# Nanobody changes at the interface with a Hyphomicrobiales plasmid stabilization protein

Target, a plasmid stabilization protein from Hyphomicrobiales: MAEVVYSRQARADMLDVWLWIAETSGATMADTLIERIERRVSMLANHPEMGPVRPEIAEAARVLVSERWLVLYCIDEMLVRIVRVVDGARDLRQIEWSTSGKPAARS

Starting nanobody, numbered sequentially along the chain: QVQLAESGGGLVQPGGSLRLSCSASGGDFDIDYHGWYRQAPGKQRELVASILVFFKVFTNYADSVKGRFTISRDNVEKRVYLEMNNLKPEDTAVYYCNAYEDDERYWGQGTQVTVSS

Backbone model:
Amino acid sequence: MAEVVYSRQARADMLDVWLWIAETSGATMADTLIERIERRVSMLANHPEMGPVRPEIAEAARVLVSERWLVLYCIDEMLVRIVRVVDGARDLRQIEWSTSGKPAARS
Amino acid sequence: QVQLAESGGGLVQPGGSLRLSCSASGGDFDIDYHGWYRQAPGKQRELVASILVFFKVFTNYADSVKGRFTISRDNVEKRVYLEMNNLKPEDTAVYYCNAYEDDERYWGQGTQVTVSS
Repeated sequence: MAEVVYSRQARADMLDVWLWIAETSGATMADTLIERIERRVSMLANHPEMGPVRPEIAEAARVLVSERWLVLYCIDEMLVRIVRVVDGARDLRQIEWSTSGKPAARS
Repeated sequence: QVQLAESGGGLVQPGGSLRLSCSASGGDFDIDYHGWYRQAPGKQRELVASILVFFKVFTNYADSVKGRFTISRDNVEKRVYLEMNNLKPEDTAVYYCNAYEDDERYWGQGTQVTVSS
């Protein structure tokens, strides 16, 4: 079993997702959709490699799809670190990624 | 700076119960992630239970403790607990509280749990 933790930026991303859904579809829907994201992320504890590698983002980057959102994460030994949670329509090459040794150069 | 302290360890017979407690000091009590690890002599430290309190509460357990151990968080007392029931000799270990905040991991000093007849 691996630890699954959210980085500071991923926590901010999740709050932004909640706020966006709440404004467009109401707080009840926001709670529901955020729970779905969190539940899917929690599966990484037992299946850390279920998201395919995406080296175009960063060497250690993996992507887990949760409906319209992409969960960007990396695995460091027994730690699964959630780095970003972003809209699936975004250009992943422009997302700021900060991992040890190889930060992403695009915003 | 966050400092963690475990308590509640001890000697118990097989089938017995213990409740471990973890408190945090020197920092903010809004830590979202906590885990309980254990390390038996000659073995690697292993995660046995975790709790994430973010939008919803999510808990995870190692297969070896599912149904016997329960992790919980008390926001009023600012404590994280591990309730251990139906204890077995193989649960004998030093138990460590863990927290993750601002991209940093914090550890307590550990509390000994011994399950023996």

All structures and binding outcomes here were computed, not measured.

## The binder's loops along the target's first strand and helices

Y33K/Y100P was predicted to bind much more weakly than the starting design. The binder's Y33 in CDR1 had hydrogen-bonded to target E3 and lain against E3 and V5, while Y100 in CDR3 also covered V5. Removing both rings may have left that strand poorly supported, but the variant had no reliable docked structure to check.

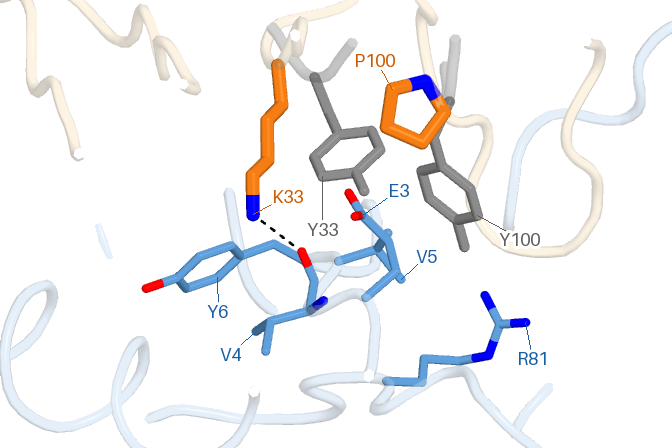
Y33K/Y100P near target E3, V5 and Y6, with old side chains gray, new ones orange and target residues blue. Dashes in these pictures mark polar contacts in a single prediction; the discussion ignores those that don't recur across predictions.

D32Y/F55N came out behind in the prediction. In CDR1, Y32 gave up the aspartate's salt bridge to target R11 and found no stable partner. In CDR2, F55 had covered a hydrophobic patch of target M14, L15, W18 and I34, of which the small, polar N55 reached only I34. Binder F54 also lost target Y6, and either change could have contributed.

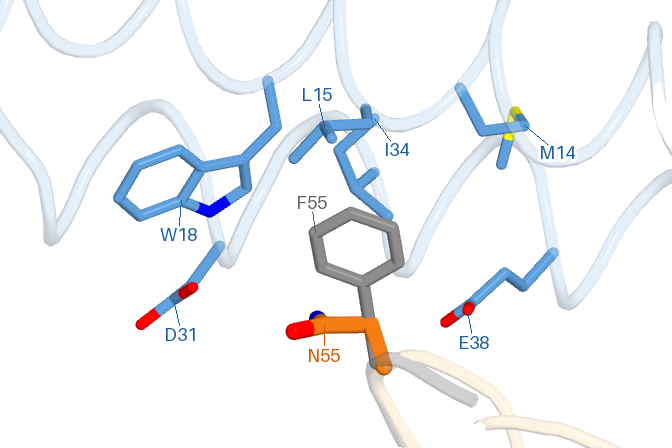
F55N beside target M14, L15, W18 and I34.

F54Y/F55A fell far behind in the prediction, with no dependable binding mode. Binder F54 had rested on target Y6, R11 and M14, and gained a hydroxyl just as its neighbor lost its ring. Alanine was probably too short for the W18 patch, though its effect was not isolated.

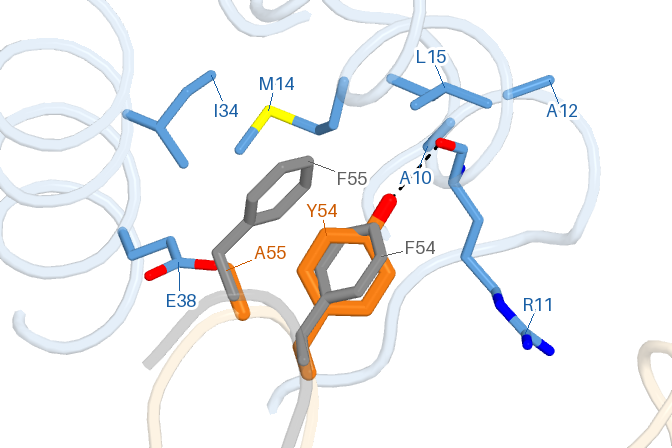
F54Y/F55A near target R11, M14, L15 and I34.

Y100Q/R105K, both in CDR3, was predicted to bind far more weakly. Y100 had covered target V5, and R105 had formed a salt bridge with target E3. Lysine kept the charge but lacked arginine's broad hydrogen-bonding head. Without a trustworthy model of the complex, the cause stayed open.

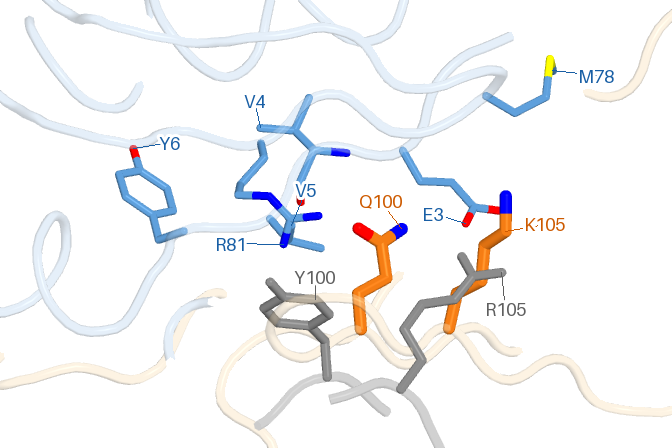
Y100Q/R105K near target E3, V5 and R81.

## CDR2 around target E38

K56S/F58I was predicted to bind much more tightly and became the best design so far. Binder K56 had leaned on target E35 and bonded to E38 through its backbone. Serine kept that bond and added another, as suits a short hydroxyl beside a carboxylate. I58 retained the phenylalanine's contacts with target E38 and R39 but let go of S42. The pair may have fitted the helix more closely, and both changes were carried forward.

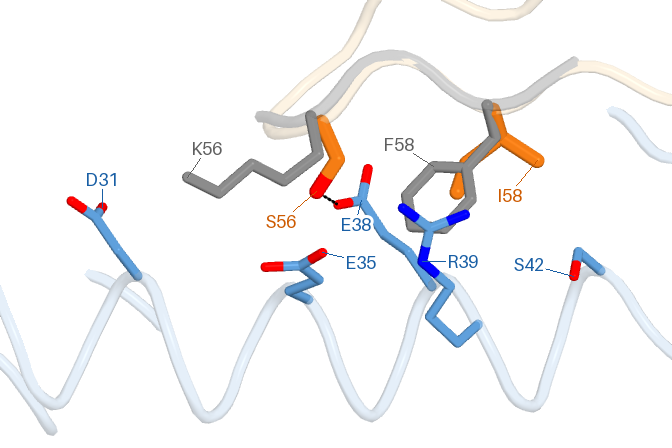
K56S/F58I beside target E35, E38, R39 and S42.

F55E/V57L came out far behind that design in the prediction and could not be placed with confidence. Binder V57 had only grazed target R39, whereas F55 had filled the hydrophobic patch. A carboxylate among nonpolar residues, close to target E38, seemed the likelier problem.

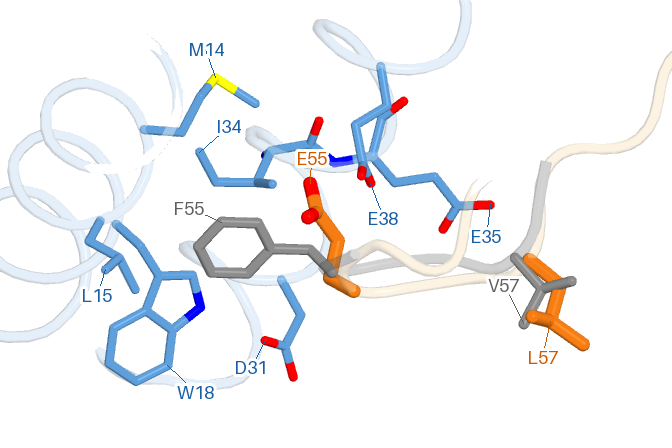
F55E/V57L laid onto the earlier design's pose, near target M14, W18, I34 and E38.

S56N/D102F left predicted binding about unchanged, so neither change was kept. N56 preserved serine's hydrogen bonds to target E38 and lay against E35 and E38. In CDR3, F102 traded a salt bridge with target R8 for packing against R8 and R11, as aromatic rings often do with arginine. Binder Y100 also picked up target E3.

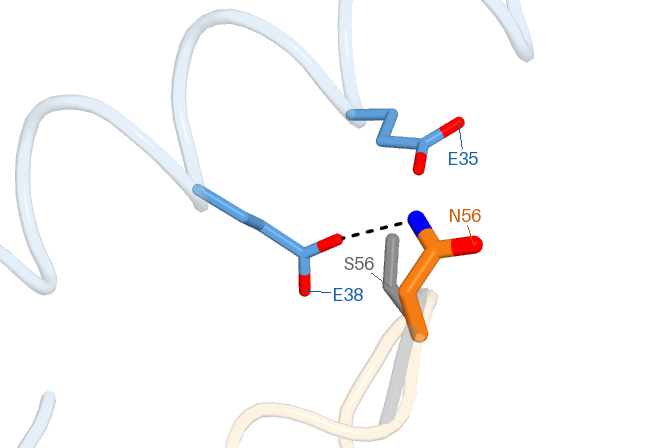
S56N beside target E35 and E38.

## CDR3 and CDR2 near the target's charged residues

D103N/R105D was predicted to bind far more weakly, and no convincing complex emerged. Binder D103 had touched target S7 and hydrogen-bonded to the backbone of R8, which asparagine could in principle also do. R105D, however, turned the salt-bridge partner of target E3 into a like charge, making repulsion a plausible cause.

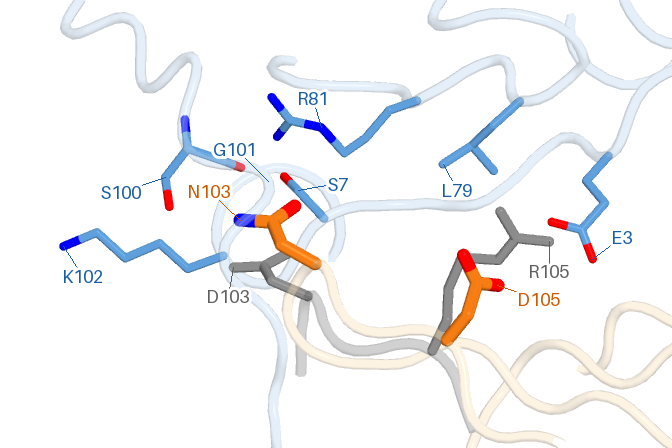
D103N/R105D laid onto the earlier design's pose, near target E3, S7 and R81.

D102N/E104D came out roughly level in the prediction. Neutral N102 lost the salt bridge to target R8 and only brushed it. Binder E104 had scarcely reached target K102 and A105, and the shorter aspartate held no lasting contact. Binder I58 also slipped off E38. The R8 salt bridge appeared dispensable.

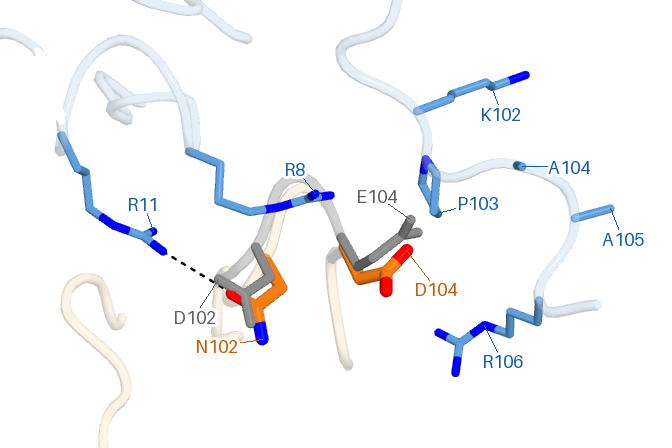
D102N/E104D near target R8, R11, K102 and A105.

F54R/S56D came out far behind in the prediction, with its placement uncertain. The binder's F54 had sat against target Y6, R11 and M14, and S56 had bonded to E38. Each change could have put like charges together, arginine by R11 and aspartate by E38.

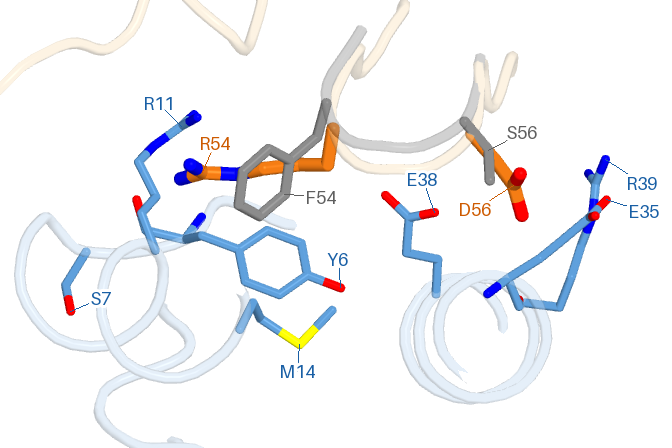
F54R/S56D laid onto the earlier design's pose, near target Y6, R11, M14 and E38.

Y100F/D103G made little difference to predicted binding. F100 still covered target V5 and also reached L79, so the tyrosine hydroxyl seemed unnecessary. G103 dropped the aspartate's contacts with target S7 and R8 and made a backbone hydrogen bond to R81. Binder I58 again lost E38.

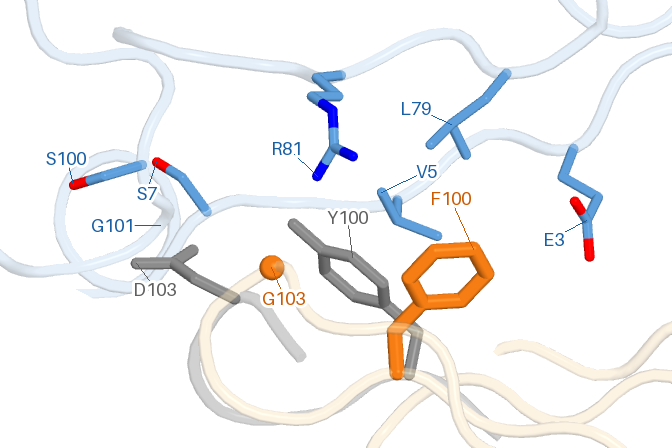
Y100F/D103G near target V5, S7, L79 and R81.

## CDR1 and CDR2 from target E3 to the hydrophobic patch

F55M/D103Q was predicted to bind about as well as the best design so far. M55 lost the backbone bond to target E38 but still covered M14, L15, W18 and I34, suggesting that a long, flexible nonpolar chain could replace the ring. Q103 left target S7 and R8 and merely skimmed S100 and K102. Elsewhere, binder N60 and Y61 gained target S42 and N46, while N98 lost its bond to E3.

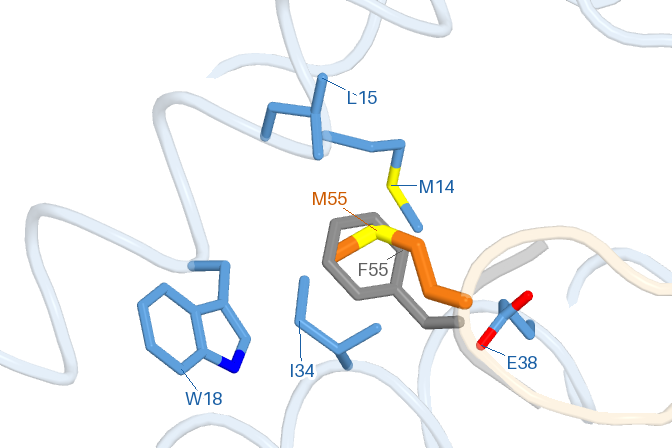
F55M beside target M14, L15, W18 and I34.

D32Y/F54L was predicted to bind more tightly and became the best design so far, carrying K56S/F58I along. Binder Y32 replaced the salt bridge to target R11 with a hydrogen bond, still lay against R11, and also bonded to the backbone of Y6. L54 kept target Y6 and R11 but gave up M14. Binder S56, N60 and Y100 gained contacts with target E35, S42 and E3, respectively.

Y32 had found no partner in D32Y/F55N. The smaller leucine may have made room for it here, although positions 55, 56 and 58 also differed.

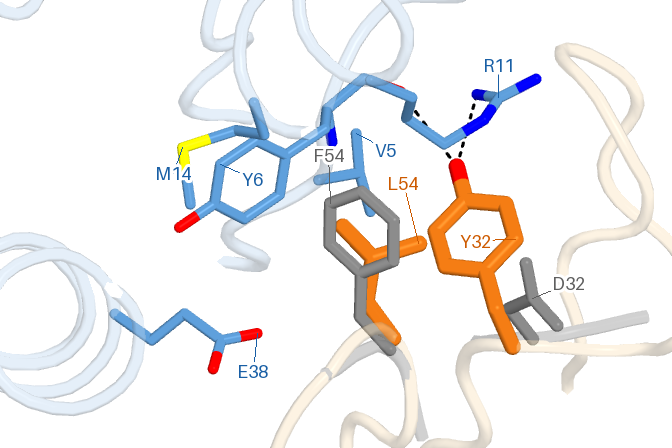
D32Y/F54L near target Y6, R11 and M14.

Y33K/F55I came out behind this new best in the prediction. K33 kept tyrosine's packing on target E3 and V5 and added a salt bridge to E3, and I55 still reached the hydrophobic patch. Binder Y100 and D103 gained bonds to target R81, but Y32 lost its bond to R11, Y37 its packing on E3, and I58 its contact with R39. The new pairings apparently did not repay the rearrangement.

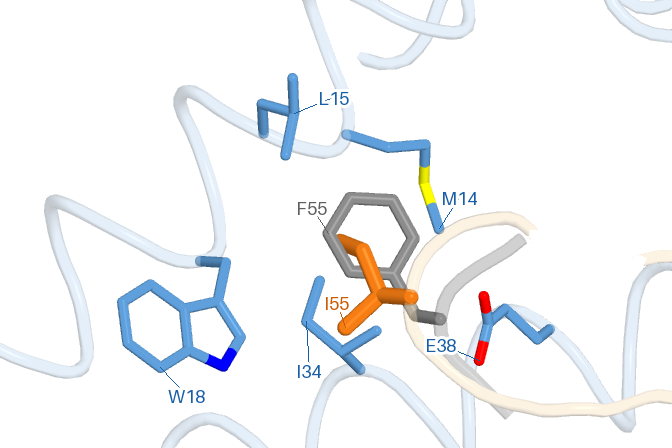
F55I beside target M14, L15, W18 and I34.

Y33K/F55W was also predicted to bind more weakly. W55 made the same contacts as phenylalanine, and K33 stayed on target E3 and V5 while bonding to the backbone of V4. Binder Y32 again lost its R11 bond, and framework residues Y37 and L47 stopped packing against target E3. The shared lysine was a reasonable suspect, though it was never tested alone.

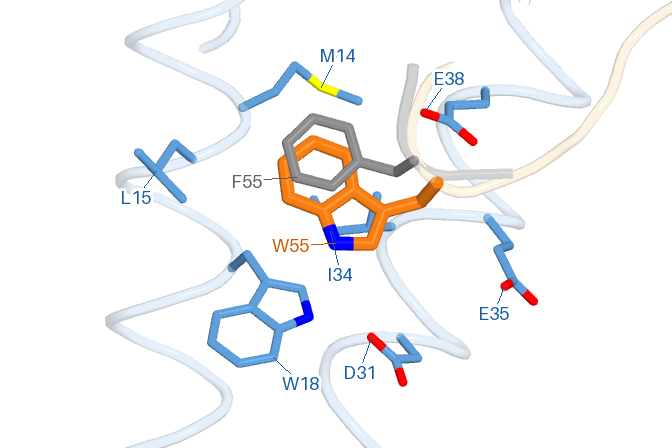
F55W beside target M14, L15, W18 and I34.

Y33R/F55N likewise trailed in the prediction. R33 formed a salt bridge with target E3 but left V5. N55 hydrogen-bonded to target D31 and E35 and kept I34, while abandoning M14, L15 and W18. Binder Y32 lost its R11 bond, and L54 shifted from R11 to E38. The added polar contacts seemed a poor exchange for hydrophobic cover.

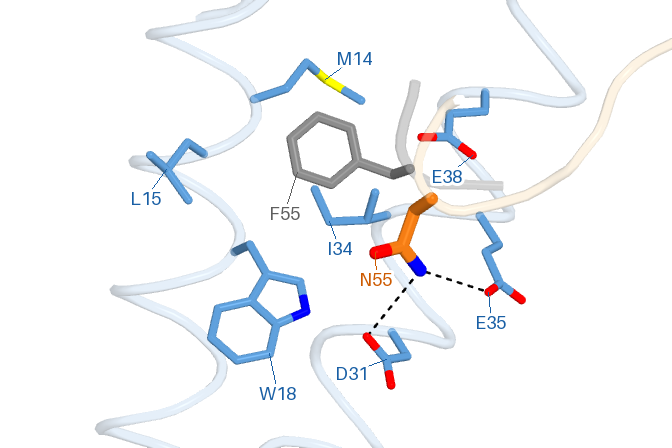
F55N near target W18, D31, I34 and E35.

## Target E3, V5 and E38

Y33A/S56T came out about even in the prediction. T56 reproduced serine's contacts with target E35 and E38, while A33 hardly reached E3 and V5, so the ring at 33 appeared optional. The binder's Y32 bond to R11 and Y37 packing on E3 disappeared here too, so those losses alone could not explain the lysine and arginine variants.

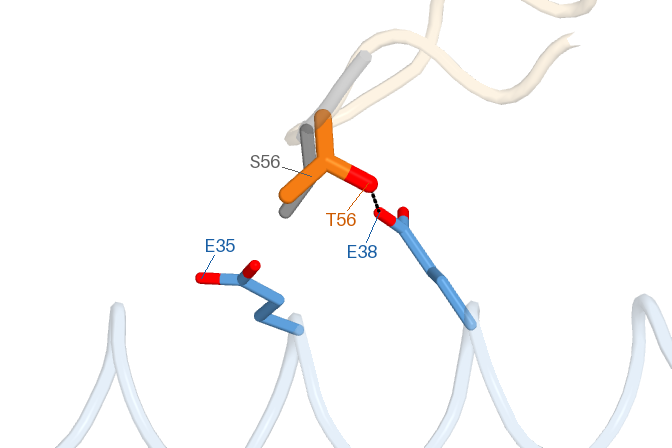
S56T beside target E35 and E38.

S56T/Y100P was predicted to bind about equally well and was not kept. T56 again behaved like serine. P100 lost tyrosine's hydrogen bond to target E3 but still lay against E3 and V5. Binder N98 lost its E3 bond, and D102 its salt bridges to R8 and R11. Proline was tolerated here, so the Y33K/Y100P result probably depended on its partner change or the earlier background.

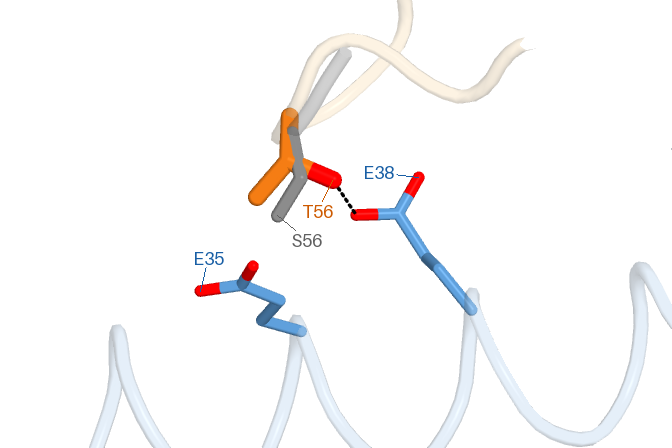
S56T next to target E35 and E38.

## What this target wants from a binder

The best design overall carried D32Y/F54L/K56S/F58I and was predicted to bind much more tightly than the start, with a confidently modelled interface.

Final sequence: QVQLAESGGGLVQPGGSLRLSCSASGGDFDIYYHGWYRQAPGKQRELVASILVLFSVITNYADSVKGRFTISRDNVEKRVYLEMNNLKPEDTAVYYCNAYEDDERYWGQGTQVTVSS

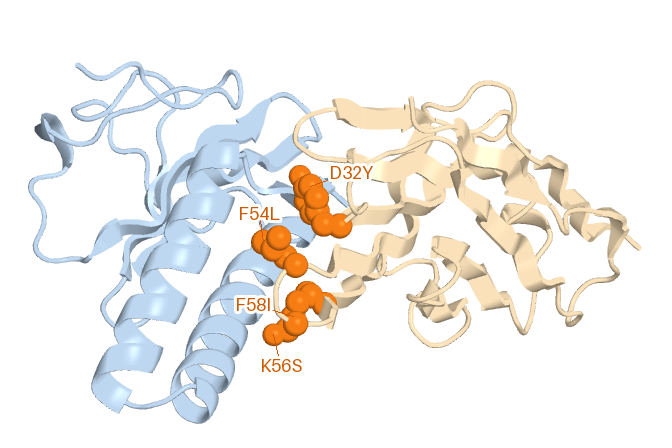
The final complex, with the target pale blue, the binder pale orange and the changed side chains as orange spheres.

The predictions favored a sizable hydrophobic residue at binder position 55, phenylalanine or methionine, over target M14, L15, W18 and I34. Next to it, they favored a small, neutral hydrogen-bond donor at 56 for target E38, with serine, threonine and asparagine all serving, and isoleucine at 58 against E38 and R39. Binder Y32 and L54 were favored as a pair around target Y6 and R11.

On the target's first strand, the predictions favored keeping binder R105 opposite E3, alongside Y37, and a residue at 100 able to cover V5, whether tyrosine, phenylalanine or proline. Binder positions 102 to 104 were more forgiving.

Variants with a small or polar residue at 55, a positive charge at 33 or 54, aspartate at 56, or a replacement for R105 all came out behind in the prediction. Every change was tested with a partner, so these remain inferences about single positions.